The starting design is an 86-residue minibinder against a cytochrome c domain-containing protein from an Acidobacteriota bacterium.

Target sequence: MASFGCDEKLSSVAGPTPTLEPTFASIQTDIFQTTDSSGRTPCTQCHTSTGRNPSGGMDLNPNVAFDQLVNAAVRGKPGAIRVIPGDPDHSYLVQKLEGDASIVGRRMPINGPPYLTDGQIKIIRRWIAIGAPR

Starting binder sequence: QPIRLSNDEAERYIDEFRREYADYQDLLEQFDDDELQFYFNEMLDYYNLERSGRADEFRYLGGFRPRRYEREIMRLMLRFIRRVLR

The predicted pose of the binder on its target:
Amino acid sequence: MASFGCDEKLSSVAGPTPTLEPTFASIQTDIFQTTDSSGRTPCTQCHTSTGRNPSGGMDLNPNVAFDQLVNAAVRGKPGAIRVIPGDPDHSYLVQKLEGDASIVGRRMPINGPPYLTDGQIKIIRRWIAIGAPR
Amino acid sequence: QPIRLSNDEAERYIDEFRREYADYQDLLEQFDDDELQFYFNEMLDYYNLERSGRADEFRYLGGFRPRRYEREIMRLMLRFIRRVLR
């Protein structure tokens, strides 16, 4: 019986989700820099200083993204903070990803649909809820 | 040669655009800075292709499909870009 070496039922459904973790490193590599089977635009295609001006003045490339987000003011919306450690509901990043009624303009990615999945957003929410650790 | 702007230059032009089109406040207030920067970048890319006789090659980044009010703001931005960056 190959049940220990192969979980064939789970691999044929949605696939296991343990590869996306509520860590900034996982969010950086698996959400910001890459895409998924939906074909959504990676965040760093528009949020980059490489070759163009970063949308919203927010550069999400690896060496800078954490400081661009955590406790960072939202450009153009006074009082809003991109990521508030411990408070995903009031972190503007989450509001933009979910299309919260309080946002100005479009849900992100701006060229969605497709958008992040509920599972991807929950991972980001969990990372913020535990204090948005580096 | 394509026109490329520093971040500071682009922000200054977008601020100037907001001032010049202040009479369109009902339209402008529909957009945040993420969107205005994105639209400005798209229209600058379009303008660079247009100057090279290659406007028909323009495609929105990531297959973006603008709605009517987004097309309106981009039309105004392109008009602005054509005048100030000749």

The binder lays helix 3 across a surface made mostly of loops. Its F38 and F64 meet target I110, while its acidic D32, D33, E42 and E70 pair with target K96, R75, R52 and R106, respectively. All structures and binding effects described here are computed, not measured.

## Variant 1: L5I+D33T

Binder L5 grazes target N53, and D33, in helix 3, forms a salt bridge with target R75. With L5I+D33T, predicted binding deteriorates relative to the starting design. The variant cannot be placed reliably on the target. Neutral threonine cannot keep the salt bridge, a plausible cost, though L5I may contribute.

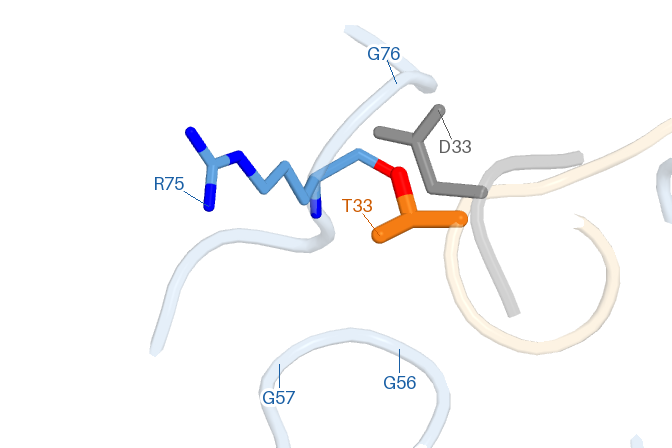
D33T near target R75 and G76, with the old side chain gray, the new one orange and target residues blue. Only one of the repeated predictions is pictured each time, with dashes for its possible hydrogen bonds; the text follows the consensus of the predictions, so the two can differ.

## Variant 2: L61P+R67L

In a binder loop, L61 rests against target Q45, C46 and R52, while R67 lies near the like-charged target R106. Once L61P+R67L is introduced, binding is expected to decrease. No dependable pose emerges, but losing leucine's contacts or stiffening the loop may outweigh any relief from repulsion.

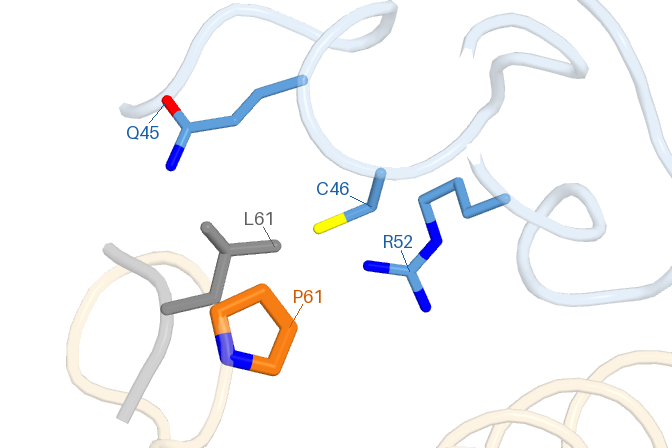
L61P beside target Q45, C46 and R52.

## Variant 3: N7D+D32P+E35R

Binder N7 brushes target N53 and P54. D32 pairs with target K96, and E35 hydrogen-bonds to the backbone of target R106. Carrying N7D+D32P+E35R, the binder is predicted to bind less readily. Its placement is uncertain, but removing two acids and adding arginine probably suits this positive patch poorly.

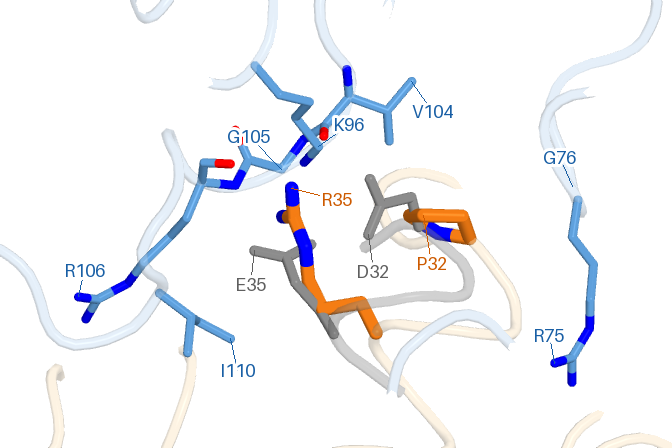
E35R and D32P, overlaid on the earlier design's pose, near target K96, V104 and R106.

## Variant 4: D32L+D34S+Y39R

Binder D32 contacts target K96 and V104, D34 meets target G56 and M108, and Y39 leans on target I110. As a result of D32L+D34S+Y39R, computed affinity decreases. With no trustworthy pose, the lost salt bridge at 32 and a new charge beside nonpolar I110 are only possible causes.

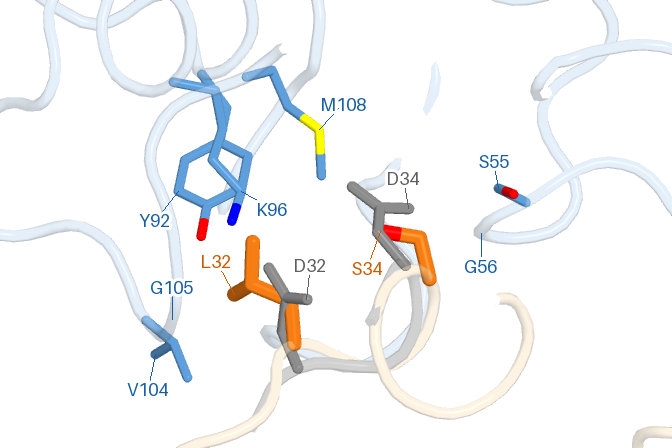
D32L and D34S, overlaid on the earlier design's pose, near target G56, K96 and M108.

## Variant 5: D34K+Q37S

Along binder helix 3, D34 touches target G56 and M108, and Q37 touches target S55. With D34K+Q37S applied, binding is predicted to be reduced, so the starting design remains the best design so far. The new contacts are unresolved, although lysine may be unwelcome on this basic surface.

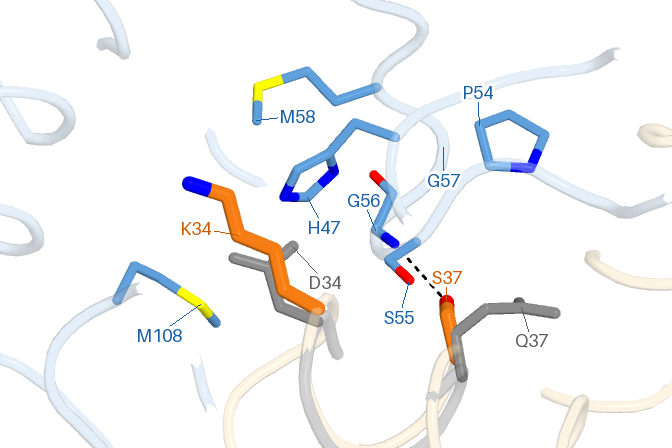
D34K and Q37S near target S55, G56 and M108.

## Variant 6: Q37T+Y60L+G62P

Binder Q37 lies against target S55. In the loop, Y60 has no lasting target contact, and the G62 backbone hydrogen-bonds to target N111. The modelled effect of Q37T+Y60L+G62P is a tighter hold, and all three mutations carry forward.

T37 contacts target N53 and S55 and hydrogen-bonds to the target G56 backbone. P62 keeps the backbone bond and may steady the loop, while L60 stays off the target. Binder N7 also gains hydrogen bonds to target S49 and N53. Threonine's compact, polar side chain plausibly fits this target loop, but no mutation can take sole credit.

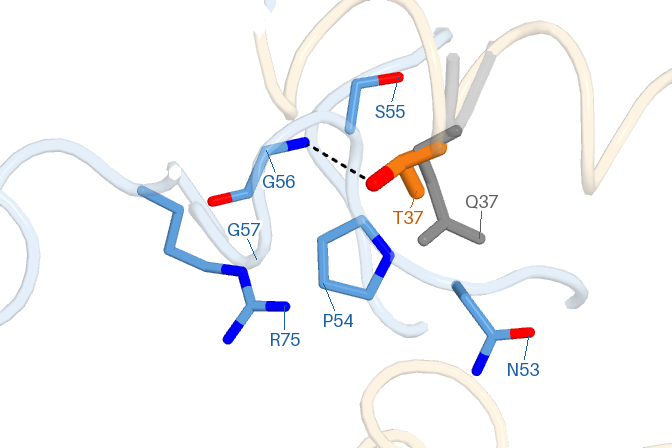
Q37T beside target N53, S55 and G56.

## Variant 7: T37W+R67N

Binder T37 engages target N53, S55 and G56, while R67 still sits near target R106. For T37W+R67N, predicted binding improves, making this the best design so far.

W37 spreads across target N53 through G57 but gives up threonine's hydrogen bond. N67 only skims target R106, and binder D34 gains a salt bridge with target K96. Broader contact, less repulsion or both could explain the gain.

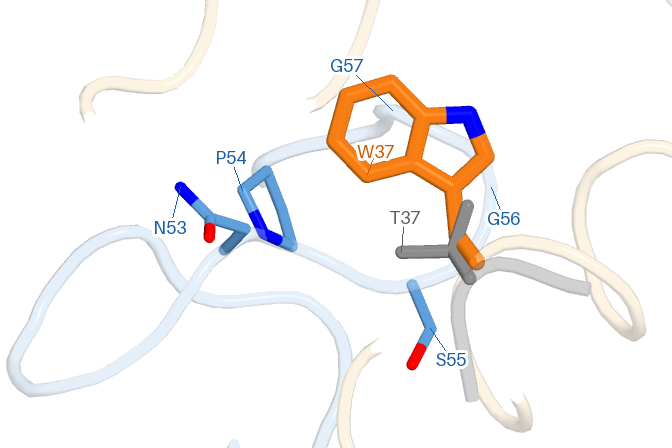
T37W along target N53 through G57.

## Variant 8: N7P+N67L

N7, in binder helix 1, hydrogen-bonds to target S49 and N53, whereas N67 hardly reaches target R106. With N7P+N67L, binding is expected to decrease sharply from the best design so far.

Both new residues make only glancing contact, and binder D15, D33 and D34 lose salt bridges, though E42 gains one. Proline lacks asparagine's hydrogen-bonding amide, which makes N7P the likelier cause.

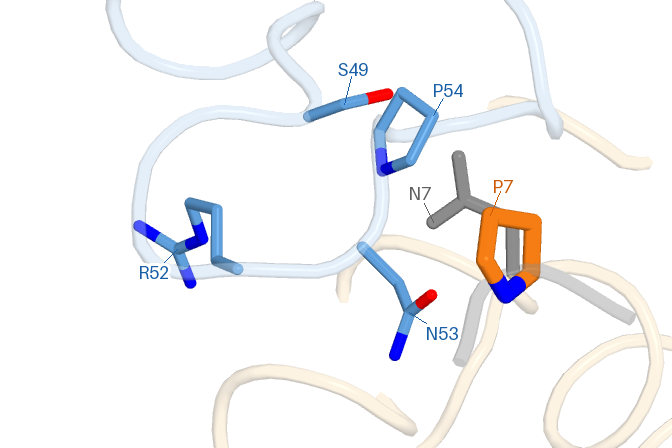
N7P near target S49, N53 and P54.

## Variant 9: A10S+D34T

Binder A10 sits against target N53, and D34 touches target M108 and pairs with target K96. Bearing A10S+D34T, the binder is predicted to bind far less readily. It has no reliable pose. Serine adds polarity at a small contact and threonine removes a charge, but their effects cannot be separated here.

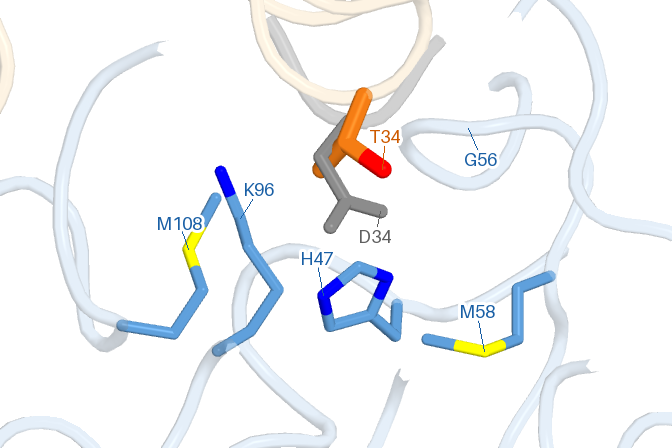
D34T near target G56, K96 and M108.

## Variant 10: A10P+E11K

In binder helix 1, A10 meets target N53 and E11 forms a salt bridge with target R75. Following A10P+E11K, computed affinity falls steeply. The bound arrangement is uncertain, but proline may distort the helix, and lysine would turn attraction to the arginine into repulsion.

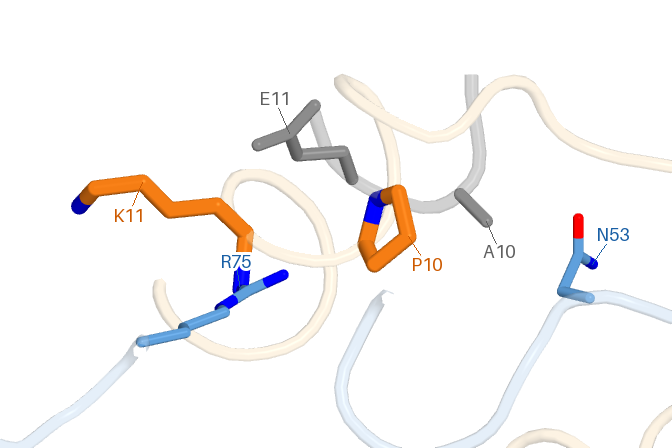
E11K and A10P near target N53 and R75.

## Variant 11: D34T+W37T

Binder D34 contacts target K96 and M108, and W37 covers target N53 through G57. With D34T+W37T applied, predicted binding is greatly enhanced, and this becomes the best design so far.

T34 keeps the contact with target M108 without the salt bridge, and T37 regains its bond to the target G56 backbone. Binder E11 adds a backbone hydrogen bond to target R75, while D32 and D33 reach target Y92 and G76, respectively. Two compact side chains may let helix 3 settle more snugly. Since variant 9 also contains D34T, the accompanying mutation evidently matters.

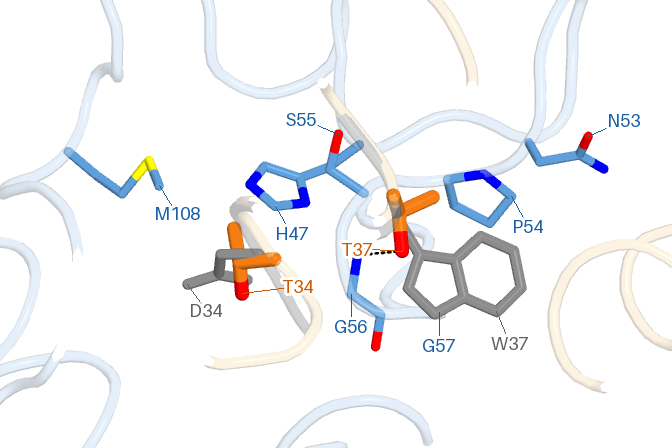
W37T and D34T near target N53, S55, G56 and M108.

## Variant 12: A10S+P66Y

Binder A10 rests on target N53, and loop residue P66 grazes target R106. The modelled effect of A10S+P66Y is a much looser hold.

S10 and Y66 keep similar contacts, yet binder L5, S6 and N7 lose hydrogen bonds to target N53. Serine may unsettle that network, which would also fit variant 9. However, A10S is never tested alone, and removing proline could loosen the loop.

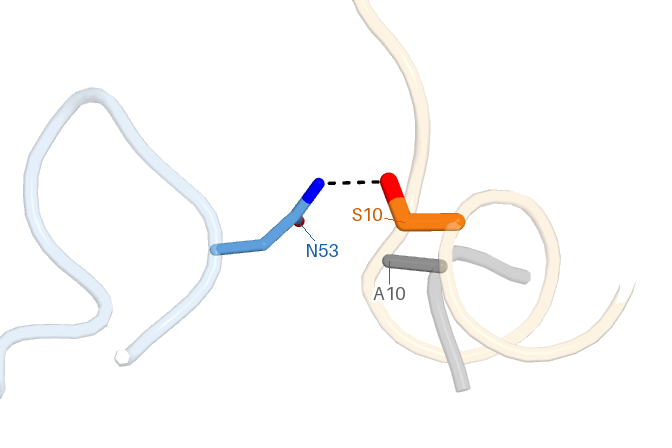
A10S beside target N53.

## Variant 13: N7L+Q30E

Binder N7 hydrogen-bonds to target S49 and N53, and Q30, in helix 2, bonds backbone to backbone with target G105. For N7L+Q30E, predicted binding deteriorates greatly.

E30 preserves its backbone bond. L7 still touches target P54 but loses asparagine's hydrogen bonds, and binder L5 and S6 lose theirs to target N53. As in variant 8, this suggests that position 7 needs its polar amide.

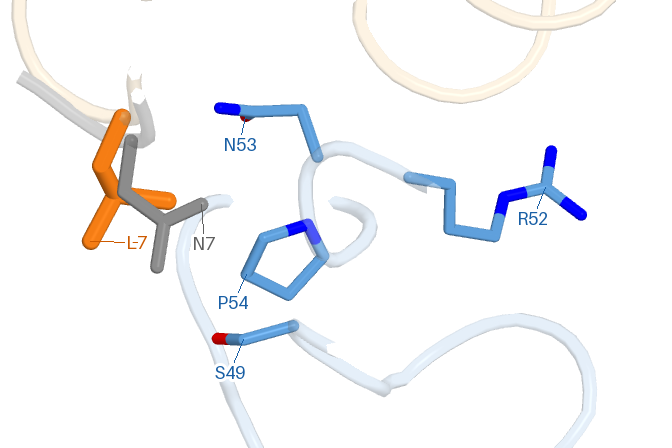
N7L near target S49, N53 and P54.

## Variant 14: F31L+F38Y+G63A

F38, in binder helix 3, nestles against target C46 and I110. In the loops, F31 lightly touches target G76, V104 and G105, and G63 brushes target N111. Once F31L+F38Y+G63A is introduced, binding is expected to drop substantially.

Y38 retains both partners, L31 skims only target V104, and A63 makes no steady contact. Binder E11 and Q30 lose backbone hydrogen bonds. Tyrosine's hydroxyl may suit the nonpolar site poorly, but the contacts do not single out a cause.

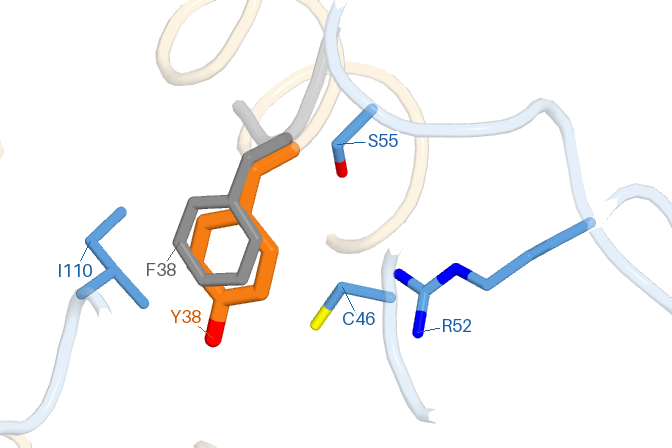
F38Y beside target C46 and I110.

## Variant 15: N41Y+E42A

In binder helix 3, N41 leans on target R52 and hydrogen-bonds to the target N53 backbone, while E42 pairs with that same arginine. With N41Y+E42A, the binder is predicted to bind much less readily. No clear pose results. Alanine cannot form the salt bridge, and bulky tyrosine may crowd the target loop.

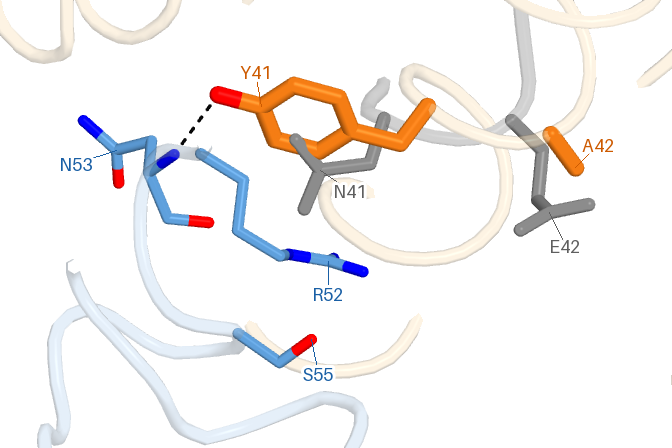
N41Y and E42A near target R52, N53 and S55.

## Variant 16: F17L+L61P+P66Y

F17, in binder helix 1, makes no steady target contact. In the loop, L61 now touches target N111, and P66 grazes target R106. As a result of F17L+L61P+P66Y, computed affinity decreases sharply. The variant cannot be positioned with confidence. Moving a proline could reshape the loop, consistent with variants 2 and 12, and F17L might disturb the binder's own fold.

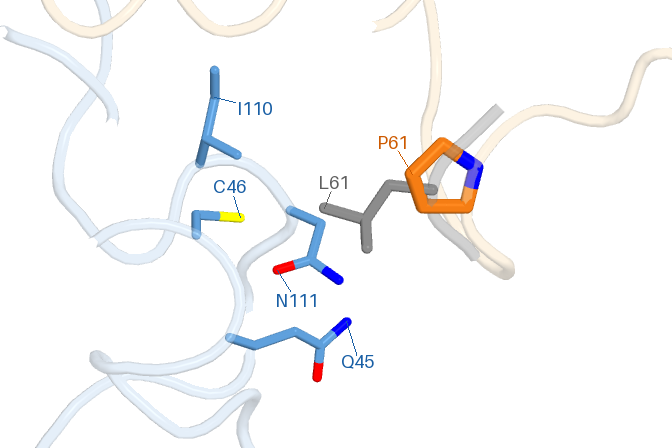
L61P near target Q45, C46, I110 and N111.

## What this target wants from a binder

The best design overall is variant 11, which differs from the start by D34T+Q37T+Y60L+G62P+R67N. Its predicted binding is far better than the starting design's, and its interface is modelled with confidence.

Final binder sequence: QPIRLSNDEAERYIDEFRREYADYQDLLEQFDDTELTFYFNEMLDYYNLERSGRADEFRLLPGFRPNRYEREIMRLMLRFIRRVLR

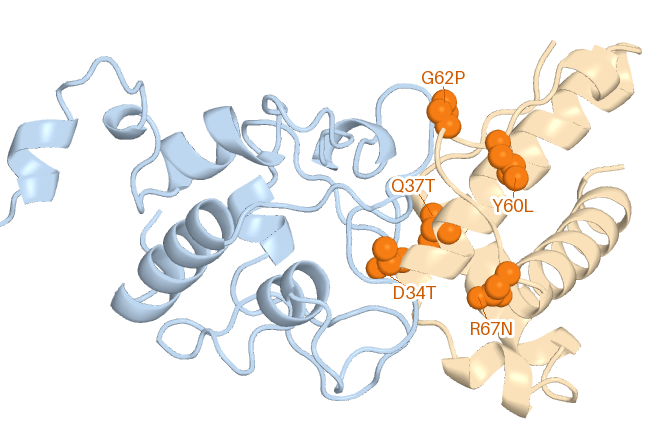
The whole final complex, with the target pale blue, the binder pale orange and side chains that differ from the start as orange spheres.

The predictions favor an acidic binder face. E11, D15 and D33 pair with target R75, D32 and E35 with target K96, E42 with target R52, and E70 with target R106. A neutral asparagine at 67 avoids placing a like charge beside that last arginine.

Along the target loop from S49 to G56, they favor compact side chains, mostly able to hydrogen-bond: asparagine at binder positions 7 and 41, alanine at 10 and threonine at 37. Nearby, binder T34 meets target M108. F38 and F64 supply nonpolar contact around target I110, while L61 and the P62 backbone engage target N111.

The predictions argue against positive charges on the acidic face, prolines at 7, 10, 32 or 61, and changes that disturb the hydrogen bonds around target N53. Every variant combines mutations, so these preferences are inferences, and a substitution is best judged together with its neighbors.